Shaping a nanobody against a Faecalibacterium DUF1667 protein

The target was a DUF1667 domain-containing protein from Faecalibacterium. Its binding site combined exposed strands, a hydrophobic patch beside a helix, and a loop rich in glutamate. All structures and binding outcomes described here were computed, and none was measured.

Target sequence: MERYRVVRIEEQMYGCEELPEGAEVCCDVTIEAADGIRKTLSCPDAELTRQGIDEGDTVLWDGTALRKA

Starting nanobody (VHH) sequence: QLQLVESGGGLVQPGGSLRLSCEASGFIDGIDASYWYRQAPGKQRELVAFIKDDGTIRYADSVKGRFTISRDNAKNTVYLQMNSLRPEDTAIYYCAKLVALGNYGLKYWGKGTPVTVSS

Predicted complex (target, then binder):
Amino acid sequence: MERYRVVRIEEQMYGCEELPEGAEVCCDVTIEAADGIRKTLSCPDAELTRQGIDEGDTVLWDGTALRKA
Amino acid sequence: QLQLVESGGGLVQPGGSLRLSCEASGFIDGIDASYWYRQAPGKQRELVAFIKDDGTIRYADSVKGRFTISRDNAKNTVYLQMNSLRPEDTAIYYCAKLVALGNYGLKYWGKGTPVTVSS
């Protein structure tokens, strides 16, 4: 499980339309490892809120789940 | 692990057409959606079109009727047919693909292909 810093959180844009039927509100979360490699995750907004994850935070990513460190 | 390579960009006159391709390689199982984005100089990146695994397609209002997204699963390629091009379509076009990972997704990005629409 690697440690990452949250560089940016952006709301996903679907053009001028509302989210597709049944879709959750999601954000594109850019995280950065110590070696500078970045990943973009699609993460439900409710999950970011539940964990209190914000830009600048340290997080853990295990390939399937994001957790605040 | 998933690599995306865009091609087909270039210089074209207003009213012209281009077809962009996004070829996926590496681990391509589990792709839920494919996207085309564009970013003009000095502007925020914007969604142009997407196609979901279930066949759902959406377009930005600014390109409806002129652009068509399609895919060829045998070639692991997604296309953007751009017709009736205008100078305001000038941008770097990016392919992106979402792989679902439980309640999360990992979004992969291509490097972009430049499109210039000018006389």

Residues are numbered sequentially along each chain, without an antibody numbering scheme.

In the starting model, the binder's third complementarity-determining region (CDR3) lay along a target strand, with Gly105 and Lys107 making backbone hydrogen bonds to target Ser42 and Thr40. Binder Leu101 and Tyr104 met the patch around target Trp61. Elsewhere, binder Leu47 and Phe50 rested on target Tyr14, while binder Arg58 and Lys64 paired with target Glu17. This design was the first running best. Each variant was made from the running best, and its changes were carried forward only if the prediction improved.

1. Leu106Met + Lys107Thr made the modelled interaction much weaker. In CDR3, Leu106 had rested against target Lys39, while Lys107 had lain on target Asp28 and Thr40 and formed a salt bridge with the aspartate. The variant could not be placed reliably, so its new contacts were unknown. Threonine has neither the charge nor the reach of lysine, which suggested one cause, although the two changes were not separated.

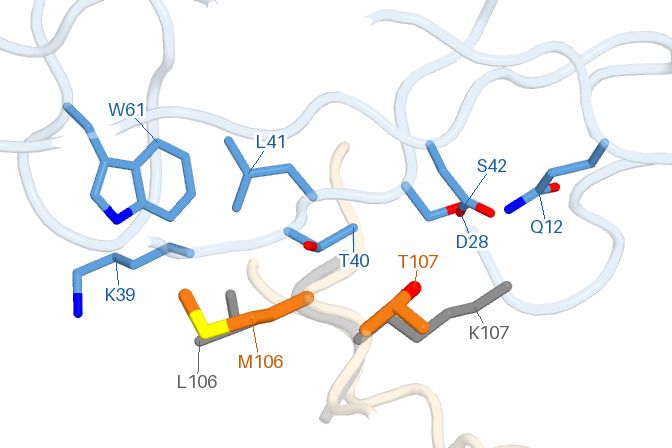
Leu106Met + Lys107Thr, with old side chains in gray, new ones in orange, and target residues, including Asp28, Lys39 and Thr40, in blue. Here and below, any dashes link polar atoms that lie close in one sampled model; some don't hold up in repeat predictions, and the text doesn't count them.

2. Leu101Gly + Tyr104His + Leu106Ile brought a large predicted loss. Binder Leu101 and Tyr104 had both touched target Trp61, and the tyrosine had also covered target Cys43, Ala65 and Leu66. No dependable binding geometry emerged. Glycine removes a side chain and histidine offers a smaller, more polar ring, so poorer coverage of the hydrophobic patch was plausible. The branched isoleucine at 106 may also have contributed.

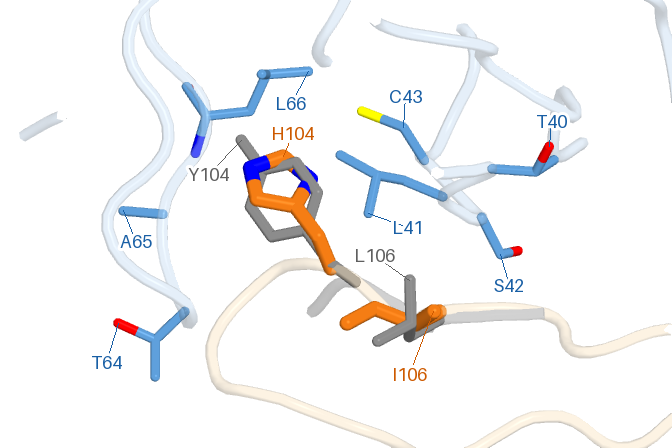
Tyr104His and Leu106Ile beside target Leu41, Cys43, Ala65 and Leu66.

3. With Tyr104Ser alone, the modelled interaction became weaker. Besides covering the patch, the binder tyrosine had made a hydrogen bond to the backbone of target Leu66, and without it the nanobody had no well-defined position. Serine keeps a hydroxyl but holds it close to the main chain, so the result pointed to a need for the ring's bulk, its reach, or both.

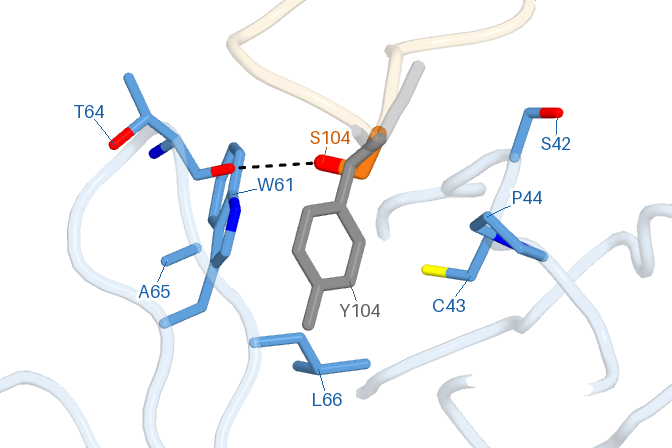
Tyr104Ser among target Cys43, Trp61, Ala65 and Leu66.

4. Tyr104Phe + Lys107Asp produced a large predicted loss, and the model of the complex was uncertain. Phenylalanine preserved the binder's ring but lacked its hydroxyl. Aspartate reversed the charge that had paired with target Asp28, probably replacing attraction with repulsion. Because the changes came together, they did not establish whether phenylalanine alone would be tolerated.

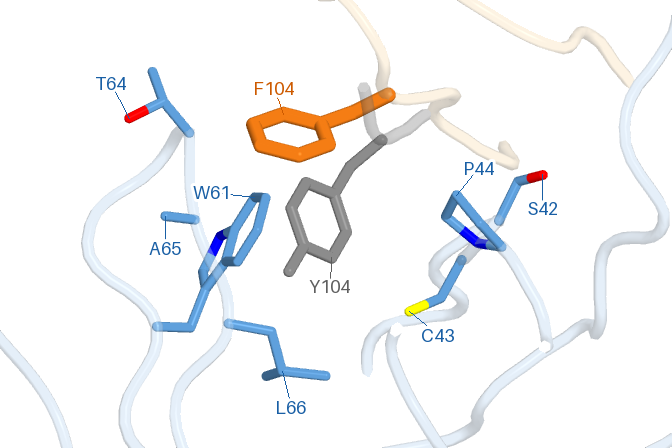
Tyr104Phe, overlaid on the running best's pose, near target Cys43, Trp61 and Leu66.

5. Gly102Ser + Asn103Pro weakened the modelled interaction. Neither residue at CDR3 position 102 held a steady contact. Binder Asn103 had grazed target Pro44, and the new proline grazed both Pro44 and Ser42. Binder Tyr104 gained contact with target Thr64, while binder Arg58 lost its packing and salt bridge with target Glu17. Both changes restrict the backbone, so either could have altered the loop's shape.

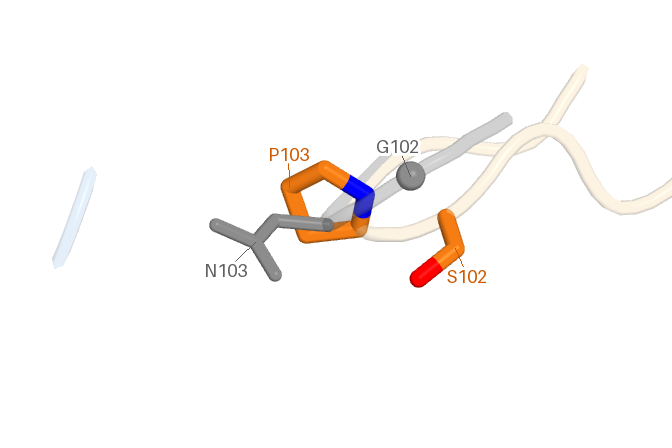
Gly102Ser + Asn103Pro, with no target residue near enough to be drawn.

6. Asn103Pro by itself left the modelled interaction about the same. The proline again brushed target Ser42 and Pro44, and binder Tyr104 now leaned on that Pro44. Binder Arg58 again parted from target Glu17, so this separation was unlikely to explain variant 5. The comparison implicated Gly102Ser, alone or combined with proline, perhaps because the loop needed glycine's flexibility. The starting design remained the running best.

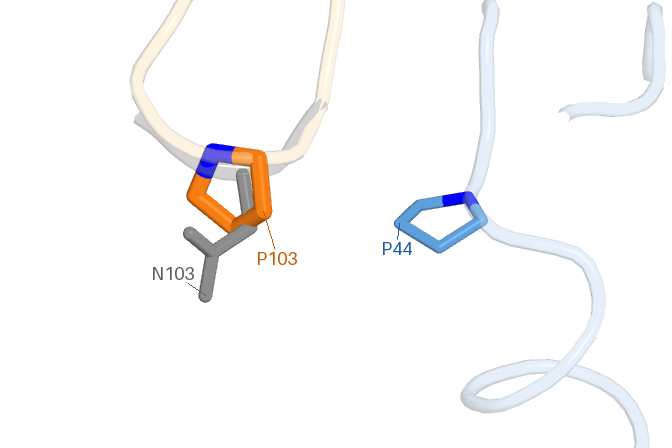
Asn103Pro next to target Pro44.

7. For Tyr104Ser + Gly105Arg, the predicted loss was large, and no trustworthy placement was found. Binder Gly105 had hydrogen-bonded to target Ser42, backbone to backbone. Since the loss exceeded that from Tyr104Ser alone, arginine appeared to add a penalty of its own, possibly by crowding a place where the two main chains ran close together.

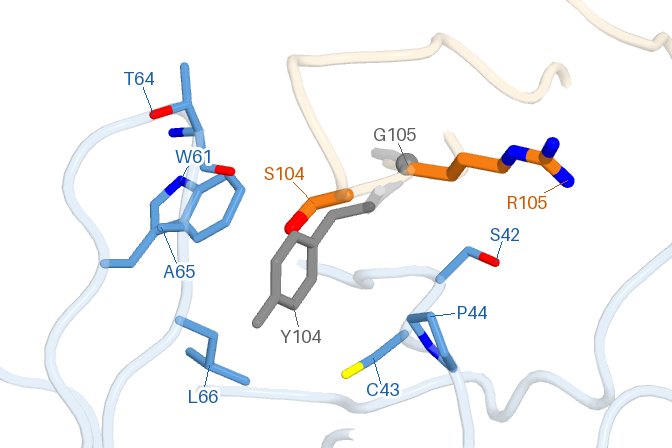
Tyr104Ser + Gly105Arg, overlaid on the running best's pose, near target Ser42, Cys43 and Trp61.

8. Asp53Ser + Leu106Glu made the modelled interaction stronger. Where binder Leu106 had merely rested on target Lys39, glutamate formed a salt bridge with it and also lay against target Leu41. Glutamate suits such a spot because it carries a negative charge on a short nonpolar stem. CDR2 position 53 had no steady contact before or after, and binder Arg58 lost its packing on target Glu17. The new salt bridge was the most visible explanation, but removing an aspartate could also have helped against this acidic target. Both changes were carried forward.

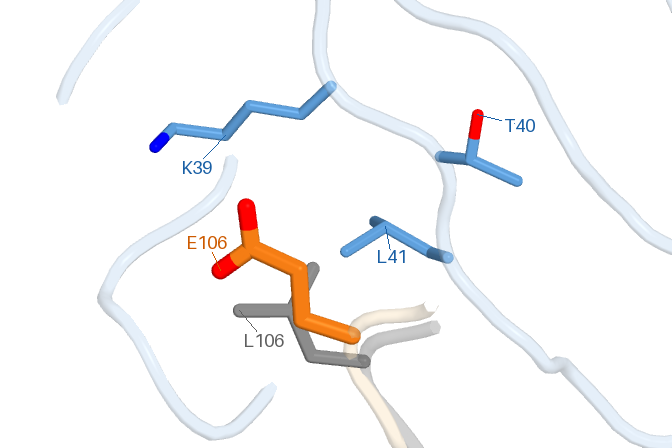
Leu106Glu alongside target Lys39, Thr40 and Leu41.

9. Ala33Pro made no appreciable difference to predicted binding. In CDR1, alanine had made no lasting contact, whereas proline settled against target Glu18. This added contact with the acidic loop was apparently insufficient to improve the design, and the running best kept its alanine.

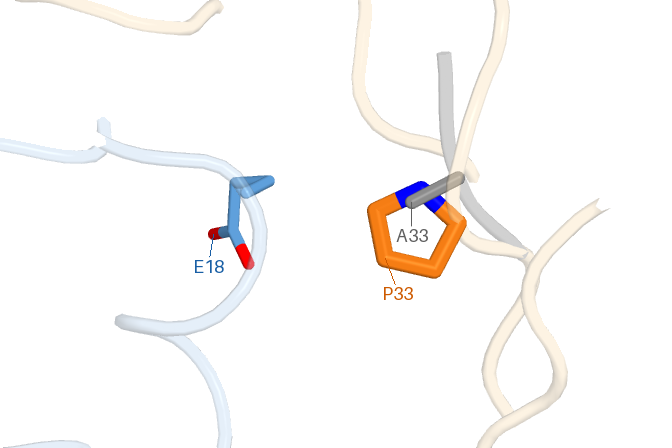
Ala33Pro beside target Glu18.

10. Asn103Ile gave a predicted gain. The binder asparagine had only skimmed target Pro44, but isoleucine packed against both Pro44 and Glu47 of the target helix. Neighbouring binder Tyr104 also gained contact with Glu47. A proline ring and the stem of a glutamate both offer nonpolar surface, which isoleucine probably covered better than either asparagine or the compact proline of variant 6. The change joined the running best.

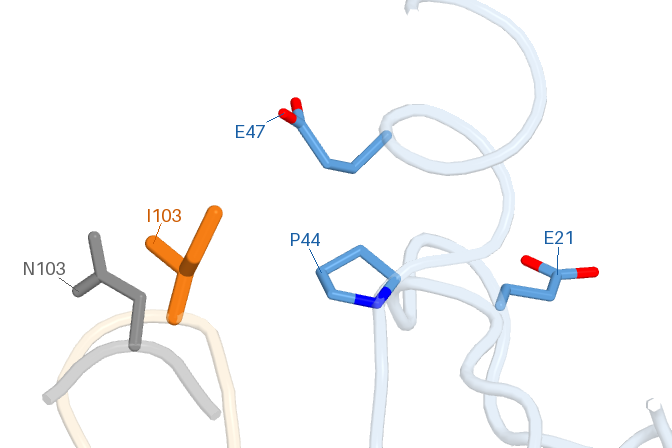
Asn103Ile with target Glu21, Pro44 and Glu47.

11. After Tyr104Leu + Gly105Phe + Glu106Met, the modelled interaction was far weaker. These changes removed the binder's aromatic ring from the hydrophobic patch, added bulk opposite target Ser42, and took away the charge partner of target Lys39. The resulting complex was too uncertain to interpret. No single change could be blamed, but hydrophobic character alone evidently did not satisfy this surface.

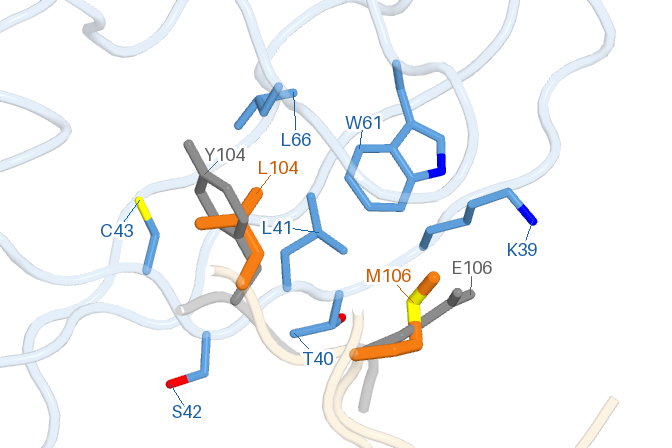
Tyr104Leu and Glu106Met near target Lys39, Leu41, Trp61 and Leu66.

12. Phe50Ile + Leu101Tyr was roughly neutral for predicted binding. In CDR2, isoleucine scarcely reached target Tyr14 and Glu18, whereas phenylalanine had packed against Tyr14. In CDR3, Tyr101 kept the contact with target Trp61 and extended to target Thr64. Binder Tyr104 gave up Thr64 and gained a hydrogen bond to target Glu47. A loss in one loop may have offset a gain in the other, and neither change was kept.

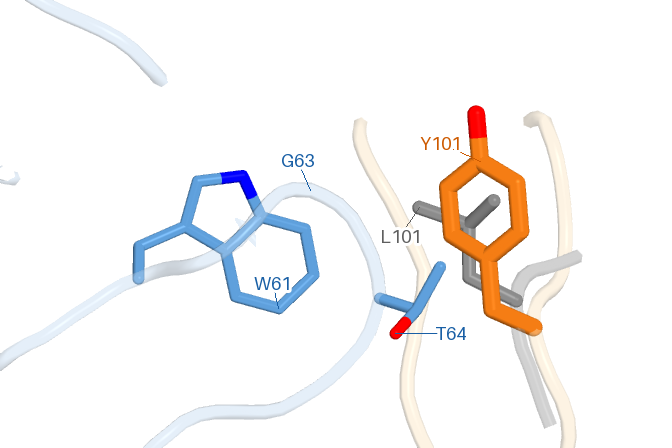
Leu101Tyr beside target Trp61, Gly63 and Thr64.

13. Tyr104Asp + Glu106Ser led to a large predicted loss, leaving no reliable arrangement of the two proteins. Aspartate put a short, charged side chain where the binder's ring had covered target Trp61 and Leu66, and burying a charge there would probably be costly. Serine, for its part, could not replace the salt bridge to target Lys39.

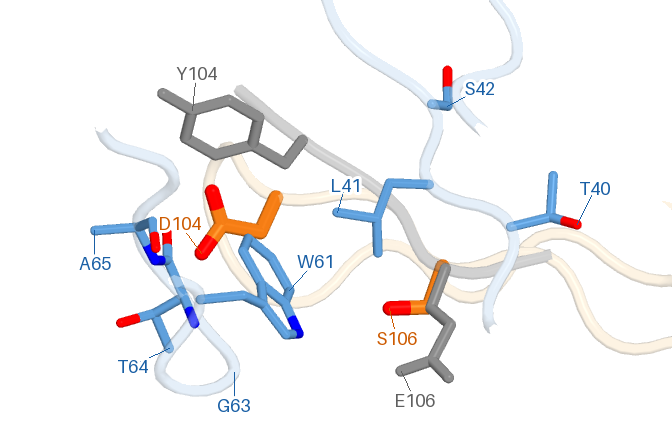
Tyr104Asp + Glu106Ser, overlaid on the running best's pose, near target Leu41, Trp61 and Ala65.

14. With Asp32Leu + Ile103Arg, the modelled interaction weakened sharply. Binder Arg103 exchanged the packing on target Pro44 and Glu47 for a salt bridge with target Glu21. In CDR1, Leu32 touched target Glu18, where aspartate had made no steady contact. The nanobody also shifted, pairing its Lys52 with target Glu17 but bringing its Asp54 close to target Glu18. Lost packing and repulsion between like charges may together have outweighed the new salt bridges.

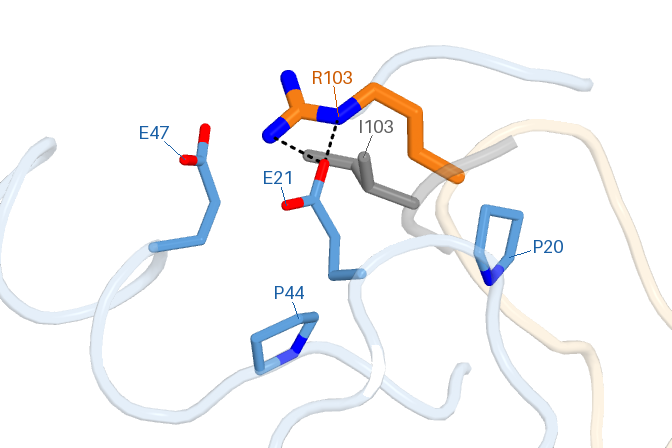
Ile103Arg among target Pro20, Glu21, Pro44 and Glu47.

15. Ala100Pro left predicted binding essentially unchanged. Neither residue at this CDR3 position engaged the target consistently. The loop seemed to tolerate the more rigid residue without benefiting from it, and the change was not carried forward.

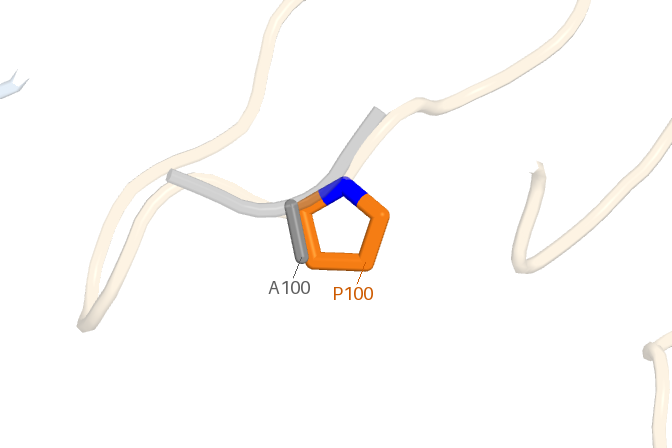
Ala100Pro, with no target residue within drawing distance.

16. Ile28Thr + Asp29Ser yielded neither a clear predicted gain nor a loss. These CDR1 positions lacked steady target contacts both before and after, which probably explained why small polar replacements mattered so little. The running best stayed as it was.

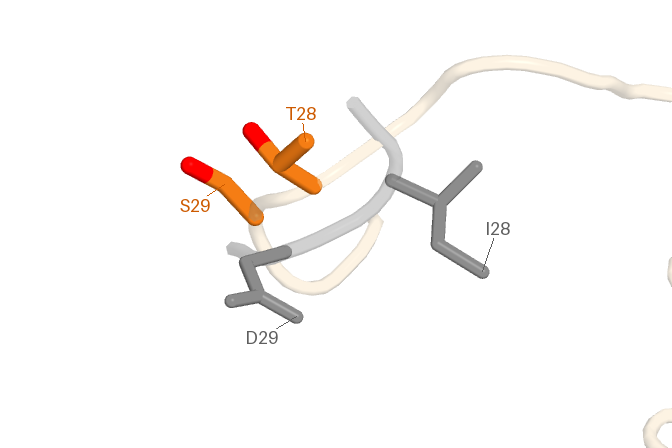
Ile28Thr + Asp29Ser, with no target residue close enough to appear.

17. Asp32Val + Ala33Pro + Ala100Met strengthened the modelled interaction. Binder Pro33 gained contact with target Glu18, while positions 32 and 100 remained without steady partners. The nanobody shifted so that its Tyr35 and Phe50 lay against target Glu17, with Tyr35 also forming a hydrogen bond to it. Ala33Pro alone had been neutral in an earlier background, so it could not be given sole credit. The benefit may have come from reseating the binder against the acidic loop, though the contacts did not reveal which change caused the movement. All three were carried forward.

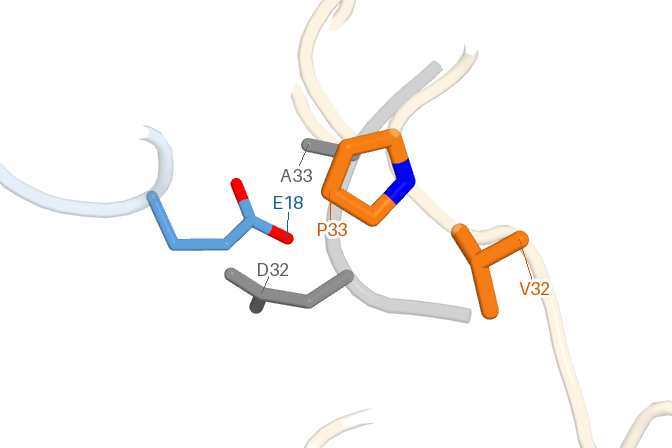
Asp32Val and Ala33Pro near target Glu18.

18. Tyr35Leu caused a large predicted loss. The CDR1 tyrosine had both packed against target Glu17 and hydrogen-bonded to it, whereas leucine held no steady contact. Binder Ser53 also lost a hydrogen bond to target Glu18, and framework Trp109 lost its packing on target Thr40. Leucine is shorter and has no hydroxyl to offer a carboxylate, and the wider losses suggested that tyrosine had helped to position the whole nanobody. Tyr35 was retained.

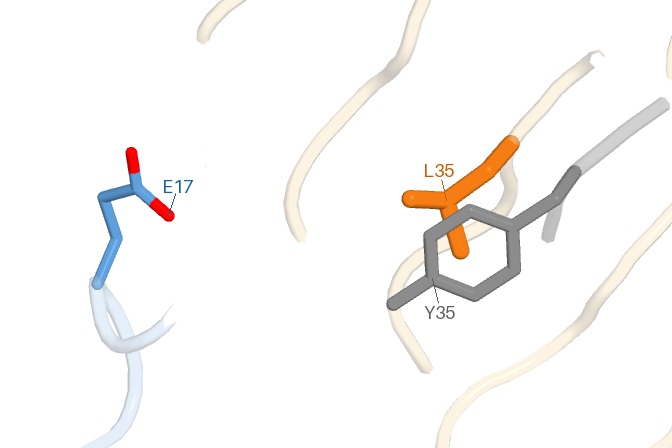
Tyr35Leu beside target Glu17.

The best design overall was variant 17, which carried Asp32Val + Ala33Pro + Asp53Ser + Ala100Met + Asn103Ile + Leu106Glu. Its modelled interaction was much stronger than that of the starting nanobody, and its interface was predicted with confidence.

Final sequence: QLQLVESGGGLVQPGGSLRLSCEASGFIDGIVPSYWYRQAPGKQRELVAFIKSDGTIRYADSVKGRFTISRDNAKNTVYLQMNSLRPEDTAIYYCAKLVMLGIYGEKYWGKGTPVTVSS

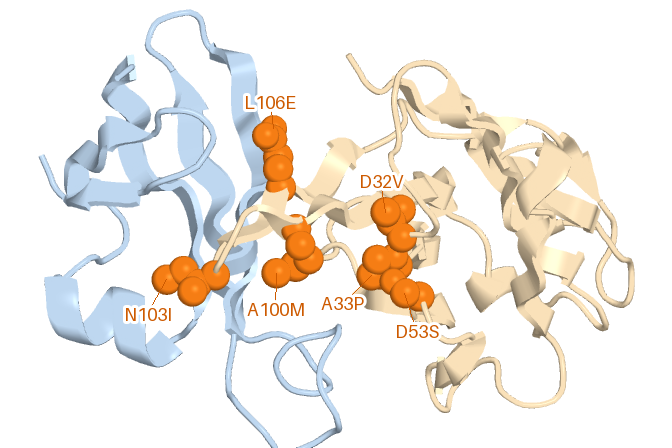
The whole final complex, with the target in pale blue, the binder in pale orange, and side chains that differ from the start as orange spheres.

Against this target, the predictions favor a CDR3 that pairs with the backbone of target Thr40 and Ser42 and matches the chemistry around that strand. They favor tyrosine at binder position 104 for the patch formed by target Cys43, Trp61, Ala65 and Leu66, supported by a sizeable side chain such as leucine at 101. Isoleucine suits binder position 103, next to the target helix, and glycine appears safest at 102 and 105. The favored charges are complementary, with binder Glu106 facing target Lys39 and binder Lys107 facing target Asp28.

At the target's loop, the predictions favor binder Tyr35 against target Glu17. In the best model it was accompanied by binder Pro33 and Ser53 at target Glu18, and binder Leu47 and Phe50 on target Tyr14. The predictions argue against shrinking binder Tyr35 or Tyr104 and, less directly because those changes came in groups, against adding bulk at 105, removing the charges at 106 and 107, placing arginine at 103, or bringing acidic binder residues close to the loop's glutamates.